The target is a glyoxalase/fosfomycin resistance/dioxygenase domain-containing protein from the Patescibacteria group.

Target sequence: MDTIQSIYLSFDGKAKEAMEYYQSILGGTLRLQTYGEVMGEKDIQYKDRIIHAYLEHSKILIIARDAHPKYNILAEAPETTHARIASPDETMLSYYFTKLSKGGRVDMPLSRQVWGDAYGMLTDKFGVPWIINIFATEVPTYREKTHVA

Starting minibinder: MTQPERYQELKDVLAETIEEALDSGEITVSEAREIFQEFLVDLRENKINGMDSDELEEYLEELIEKHQ

Modelled complex:
């Protein structure tokens, strides 16, 4: 079963910049809607801020918004504690890890675990925390039981 | 101990616990993936960084049970 990985992000004015940056790394189709376009917002501070942004690539859907003092009901949608991308494609996910961490920080280097998967944690330059998980494509043969427990 | 050293220590403890659970058949690889992901979130949020050995053992037992 293919499962779509949905990521919900909230920003304070940087949603457009962040989503364009994610698109430049992940690829995919980006759609942006502003408060001016959707709600008729006229205030120059908010009219160009993003009410909804959608970046869709393969099985990943990133949904983002900029907070607005008047329309906080939209801000109460569930928010992702960490954004996560999981795939067996080591080349692609290693690239994502490197690019997303640029200008941010690596919280846990991408490294392989005993069951074969690789995991890494980073915080990007917009302050968004990410987990990157590279699946082993075959369940590896487990270690011999001579390991001291 | 520095935070990177503490992260590595906690990761090593979890990895050993998961390996034992996989070897015994208590959990599947799919469950191990879910367990490790939640651990990383908890670590990032400083929920477990300050735990002593007894607290950590209890946390790991509960974490595994949660994902079975």
């Amino acid at each position: 079963m293919d499962t779509i990985q949905s990521i919900y992000l909230s920003f304070d004015g940087k949603a457009k910049e962040a989503m364009e940056y994610y698109q430049s790394i992940l690829g995919g189709t980006l759609r942006l809607q502003t408060y001016g376009e959707v709600m008729g917002e006229k205030d120059i501070q908010y009219k160009d801020r993003i009410i909804h942004a959608y970046l869709e690539h393969s099985k990943i859907l990133i949904i983002a918004r900029d907070a607005h003092p008047k329309y906080n009901i939209l801000a109460e949608a569930p928010e992702t504690t960490h954004a996560r991308i999981a795939s067996p494609d080591e080349t692609m996910l290693s690239y994502y890890f490197t690019k997303l961490s640029k200008g941010g920080r690596v919280d846990m280097p991408l490294s392989r675990q005993v069951w074969g998967d690789a995991y890494g944690m980073l915080t990007d330059k917009f302050g968004v925390p990410w987990i990157i998980n590279i699946f082993a494509t075959e369940v590896p043969t487990y270690r011999e039981k001579t390991h001291v427990a | 101990m520095t935070q990177p050293e503490r992260y590595q220590e906690l990761k090593d403890v979890l990895a050993e616990t998961i390996e034992e659970a996989l070897d015994s058949g208590e959990i599947t690889v799919s469950e191990a993936r879910e367990i490790f992901q939640e651990f990383l979130v908890d670590l990032r949020e400083n929920k477990i960084n300050g735990m002593d050995s007894d607290e950590l053992e209890e946390y790991l037992e509960e974490l595994i049970e949660k994902h079975q």

Every structure and binding outcome here is a prediction from a modeled interface, not a measurement.

What does V29K do to the strength of the complex? Nothing notable, by prediction. On the binder's second helix, V29 rests against the target's W115 and V139. Lysine keeps only W115, perhaps using the hydrocarbon part of its side chain in place of valine. The starting design remains the parent, the best so far and the base for the next substitution.

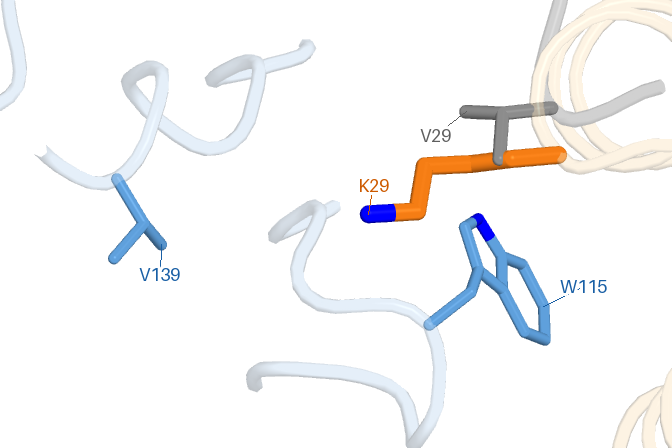
V29K beside the target's W115 and V139, with the old side chain in gray, the new one in orange and target residues in blue. These views use one predicted model apiece and draw its polar contacts as dashes; the text follows the consensus of the predictions, so the two can differ.

Does E20D leave the target bound more firmly than the parent does? No, just as firmly in the model. Neither acid makes a lasting target contact from this spot on the first helix, so shortening it probably matters little. The parent stays.

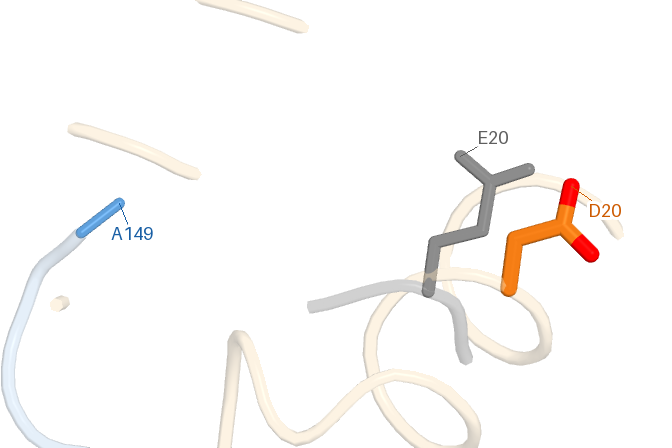
E20D, shown with the target's A149.

What happens to binding when the binder carries R33I and R44L? It is predicted to deteriorate sharply, and the model cannot place the binder reliably. In the parent, these second-helix arginines form salt bridges, R33 with the target's D117 and R44 with its D107, and both add hydrogen bonds. Hydrocarbon side chains can supply neither interaction, though the pair doesn't reveal which loss matters more. Both substitutions are dropped.

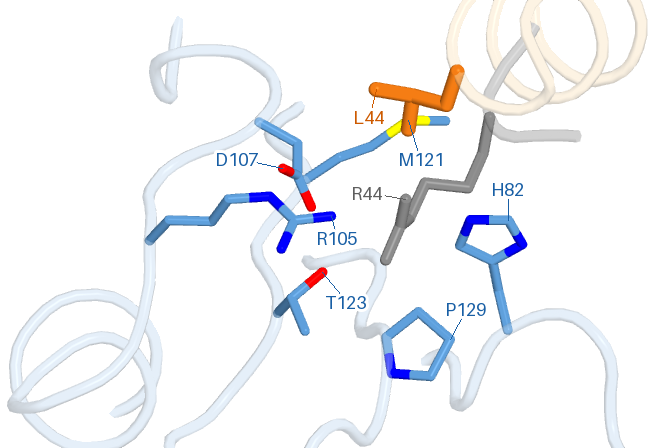
R44L among the target's H82, R105, D107, M121, T123 and P129.

What happens if we go with R33W alone? Predicted binding gets much weaker, again without a dependable bound structure. Besides pairing with the target's D117, R33 lies against F135 and hydrogen-bonds to the backbone of A136. Tryptophan offers plenty of surface but no charge. With both replacements appearing in much poorer designs, the site seems to need arginine's charge and reach, and R33 stays.

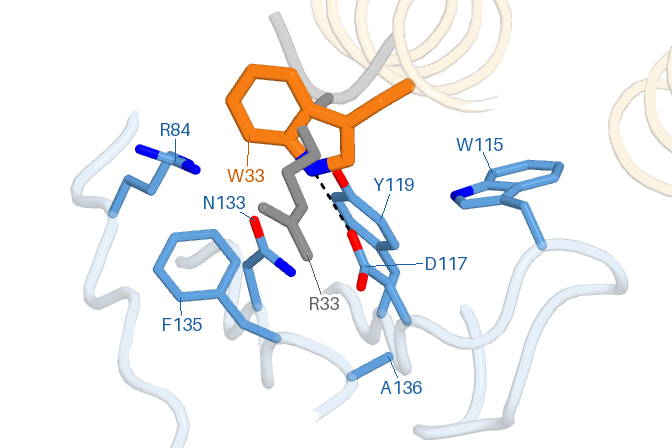
R33W with nearby target residues, including D117, F135 and A136.

Relative to the parent, would A15I with V41H be expected to raise or lower binding? Lower it greatly, with no convincing placement of the binder. A15, on the first helix, only grazes the target's Q113, while V41, on the second, leans on its H82. Larger side chains might crowd either spot, but the contacts can't identify a cause. Neither is kept.

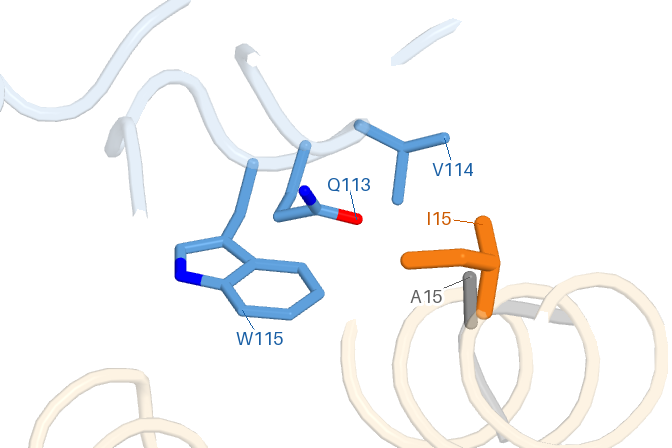
A15I near the target's Q113, V114 and W115, with the variant laid onto the earlier design's pose.

Is binding preserved in the F36M variant? Preserved and improved, the model says. From the middle of the second helix, methionine meets the same target residues as phenylalanine: Q113, W115 and Y119. Elsewhere, the binder's Y7 reaches the target's D107, and its R44 gains a hydrogen bond to the backbone of L122. A flexible, still hydrophobic side chain may let the helices settle more closely. This design becomes the parent.

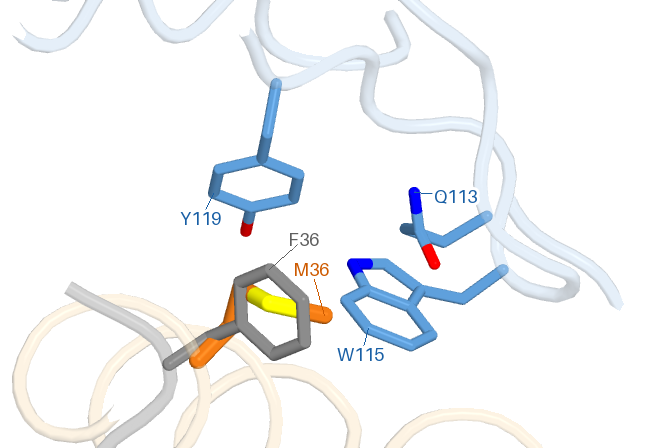
F36M against the target's Q113, W115 and Y119.

What does E31Y do to the strength of the complex? It weakens it, according to the prediction. In the current parent, E31 on the second helix forms a salt bridge with the target's K145. Tyrosine gives up that charge and finds no stable contact in exchange, and the binder's K11 also loses a hydrogen bond to the target's S111. These losses plausibly explain the drop, and E31 is retained.

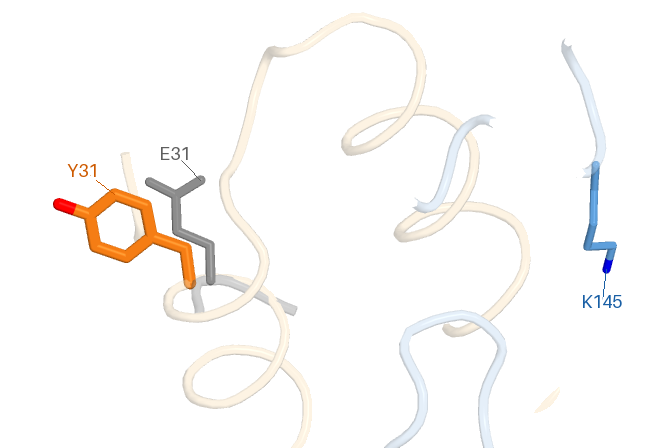
E31Y and the target's K145.

Do K11F and I18L together hold the target more firmly than the parent does? Yes, more firmly, as modeled. Both sit on the first helix. K11 touches the target's M108 and hydrogen-bonds to S111, whereas phenylalanine trades that bond for a broader footprint across M108, Q113 and Y119. Leucine simply takes over isoleucine's contact with the target's W115. The binder's M36 and L40 shed some contacts, while its L43 picks up the target's M121. An aromatic ring on this largely hydrophobic patch is an appealing explanation, but the substitutions are not separated. Both enter the parent.

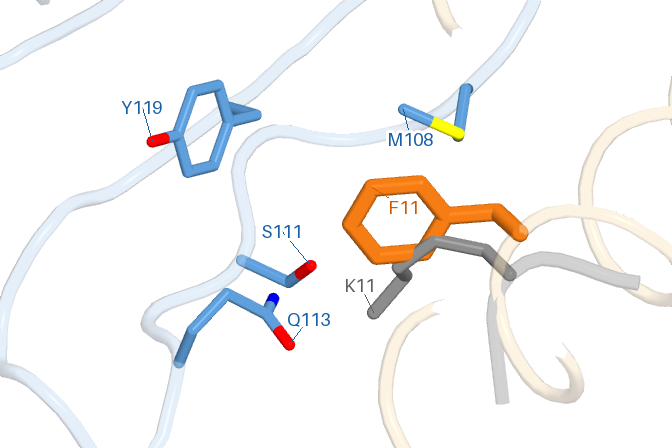
K11F with the target's M108, S111, Q113 and Y119.

What happens to binding when the binder carries V29K and R44Q? It is predicted to improve, and the binder shifts on the target. K29 again keeps only the target's W115. R44 had paired with the target's D107 and lain against M121 and P129. Glutamine instead nestles against T80 and R84, with hydrogen bonds to R84 and the backbones of T81 and H82. The binder's Q8 and F11 also gain the target's M108 and M121, respectively.

A neutral amide can approach the target's R84 without the repulsion arginine would meet. Since V29K made little difference earlier, R44Q is the likelier cause, though it is never tested alone. This is the new parent.

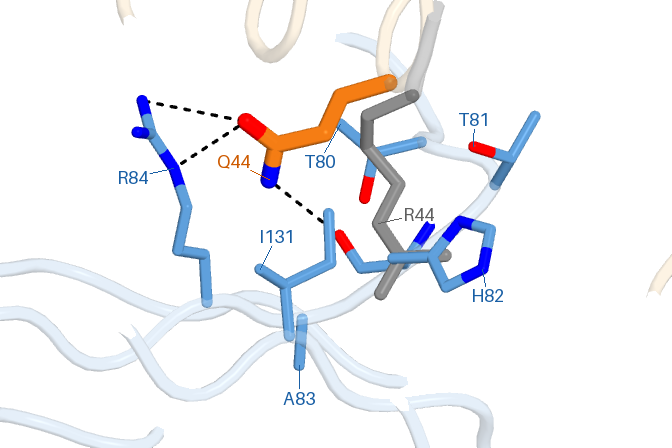
R44Q near the target's T80, T81, H82 and R84, with the old binder laid onto the new pose.

What happens if we go with Q37E and L60A? Nothing really; predicted binding is roughly unchanged. On the second helix, position 37 swaps contact with the target's F135 for a salt bridge to R84, possibly an even trade. Position 60, on the third helix, has no consistent target contact as either leucine or alanine. The parent stands.

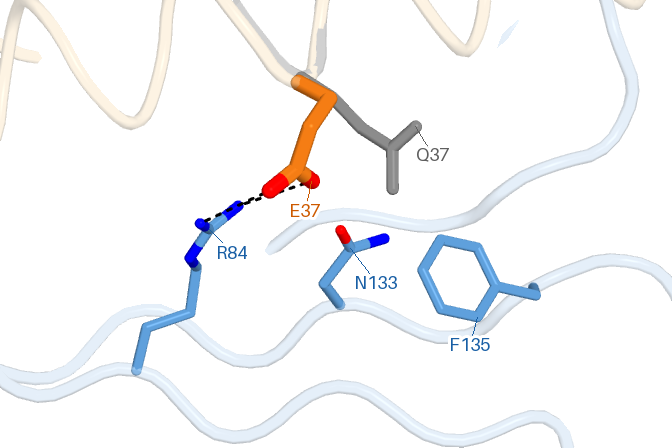
Q37E among the target's R84, N133 and F135.

Would L18I with Q37E be expected to raise or lower binding? Most likely neither. Isoleucine meets the target's W115 just as leucine does. E37 again pairs with the target's R84, but the binder's Q44 loses its hydrogen bond to that arginine, and F11 slips off the target's M121. A new salt bridge need not bring a net gain, and neither substitution is adopted.

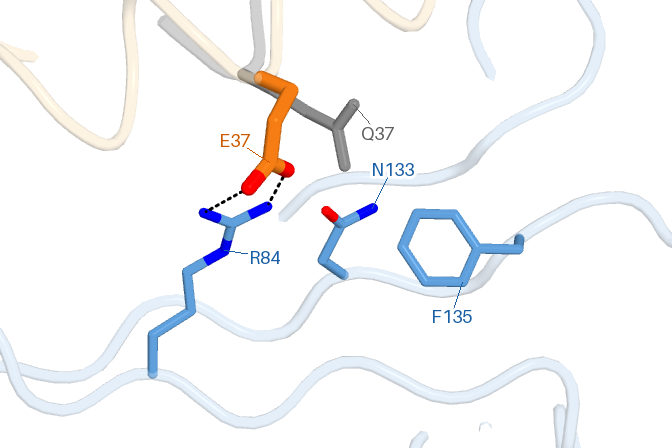
Q37E in the design that also carries L18I, with the target's R84, N133 and F135.

Is binding preserved in the variant with F11K and Q44K? No, it is greatly reduced in the prediction, and the binder moves. Lysine at 11 regains the hydrogen bond to the target's S111 and keeps M108, but abandons Q113, Y119 and M121. Lysine at 44 leaves the target's T80–R84 stretch for a salt bridge with D107, much like the original arginine. Returning to the older contacts appears costly, although the blame can't be divided. The parent keeps F11 and Q44.

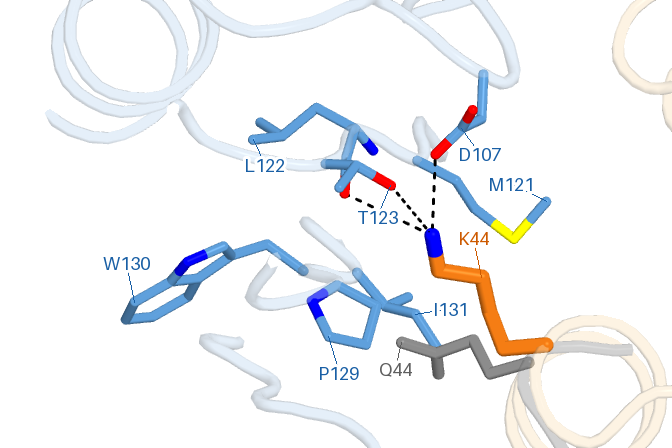
Q44K near the target's D107, M121, T123 and P129, with the old binder laid onto the new pose.

What do D12N and L18I do to the strength of the complex? They are predicted to weaken it. On the first helix, D12 has no regular target partner, and asparagine only brushes the target's M108. Position 18 stays against the target's W115. L18I appeared harmless alongside Q37E, which casts some suspicion on D12N, but the contacts don't explain the decline. Both are set aside.

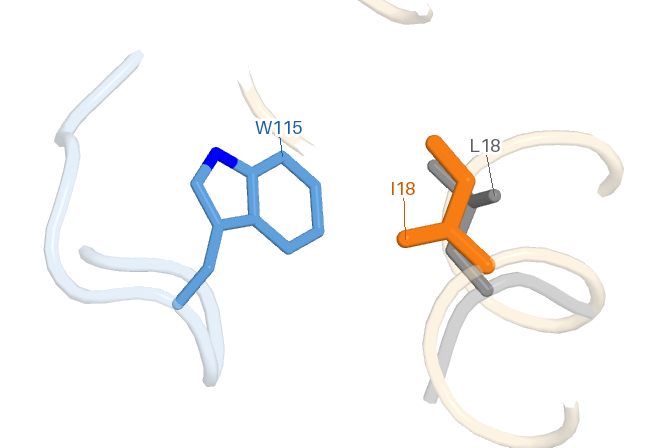
L18I beside the target's W115.

Do K29Y and M36Q leave the target bound more firmly than the parent does? No, far less firmly in the model. Tyrosine keeps lysine's contact with the target's W115 and adds V139 and P140. Glutamine lies against the target's W115 and Y119, as methionine did, while the binder's F11 and L43 lose the target's Q113 and H82. Burying a polar amide against two aromatic rings may be the expense, though tyrosine could contribute too. The parent is unchanged.

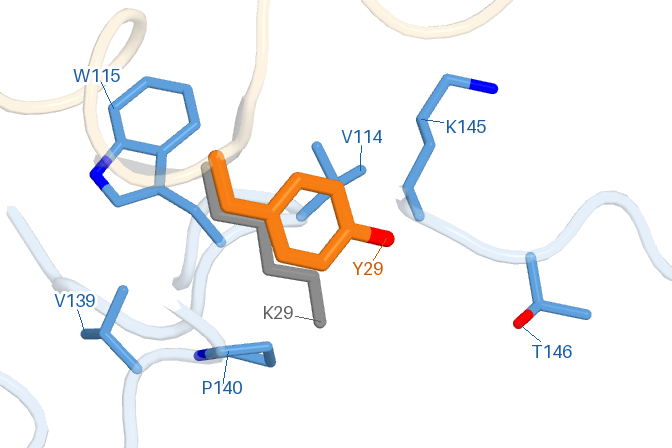
K29Y with surrounding target residues, including W115, V139 and P140.

What happens to binding when the binder carries Q8M and E19L? The prediction is a steep deterioration. Both first-helix positions keep their partners, 8 with the target's M108 and 19 with its V114. Hydrophobic replacements might seem well matched to those neighbors, and the contacts offer no clear reason for the fall. Q8 and E19 stay.

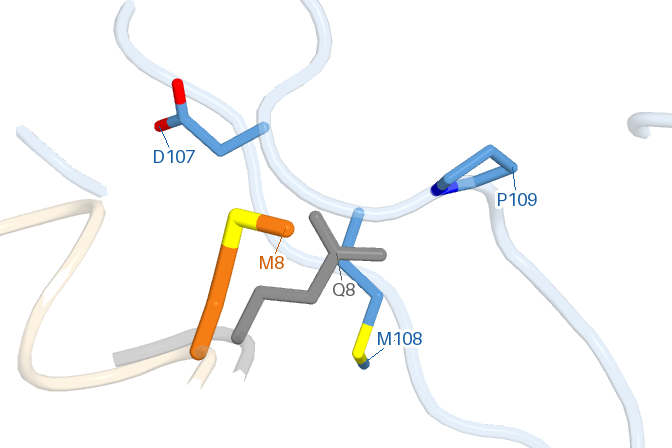
Q8M next to the target's D107, M108 and P109.

What happens if we go with P4A and L40N? Predicted binding gets much weaker. Near the start of the first helix, proline sits against the target's D107, which alanine merely skims. On the second helix, L40 covers the target's R84, Y119 and I131. Asparagine keeps R84 and hydrogen-bonds to Y119 but loses I131, and the binder's Q44 loses its backbone bond to the target's T81. One hydrogen bond may be poor compensation for hydrophobic cover, although P4A could share responsibility. Neither is carried forward.

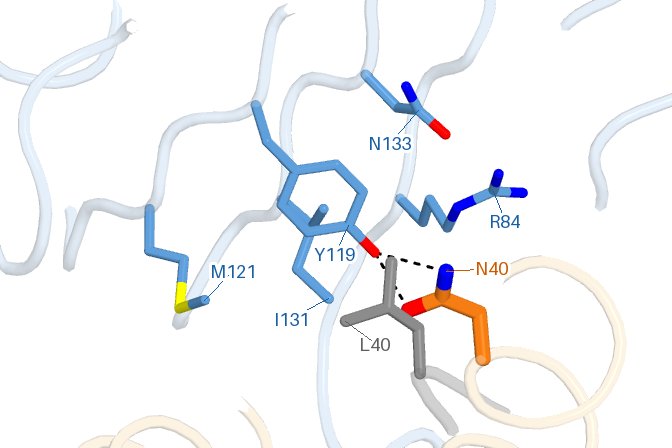
L40N among the target's R84, Y119, M121, I131 and N133.

The best design overall carries K11F, I18L, V29K, F36M and R44Q. It is predicted to bind far better than the starting design, with a confidently modeled interface.

Final sequence: MTQPERYQELFDVLAETLEEALDSGEITKSEAREIMQEFLVDLQENKINGMDSDELEEYLEELIEKHQ

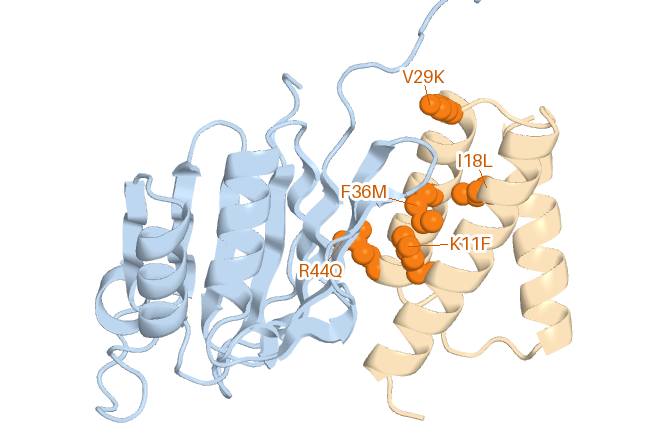
The final complex, with the target in pale blue, the binder in pale orange and the side chains that differ from the start as orange spheres.

For this target, the predictions favor a hydrophobic center presented by the binder's first two helices. F11 spreads over the target's M108, Y119 and M121, and L40 covers its Y119 and I131. The target's W115 is surrounded by the binder's L18, L22, K29, A32 and M36. Methionine is preferred to phenylalanine at 36, while leucine or isoleucine seems acceptable at 18, and valine or lysine at 29.

Around that center, the predictions favor specific polar partners: arginine at 33 for the target's D117 and A136 backbone, and probably glutamine at 44 for its T80–R84 stretch. Glutamate at 31 is also preferred to tyrosine, although its salt bridge is not among the final contacts.

They argue most directly against replacing R33 with tryptophan. Evidence from paired substitutions also discourages polar residues at 11, 36 and 40, lysine at 44, added bulk at 15 and 41, and hydrophobic replacements at 8 and 19. Neither an extra salt bridge nor a longer list of contacts reliably improves predicted binding.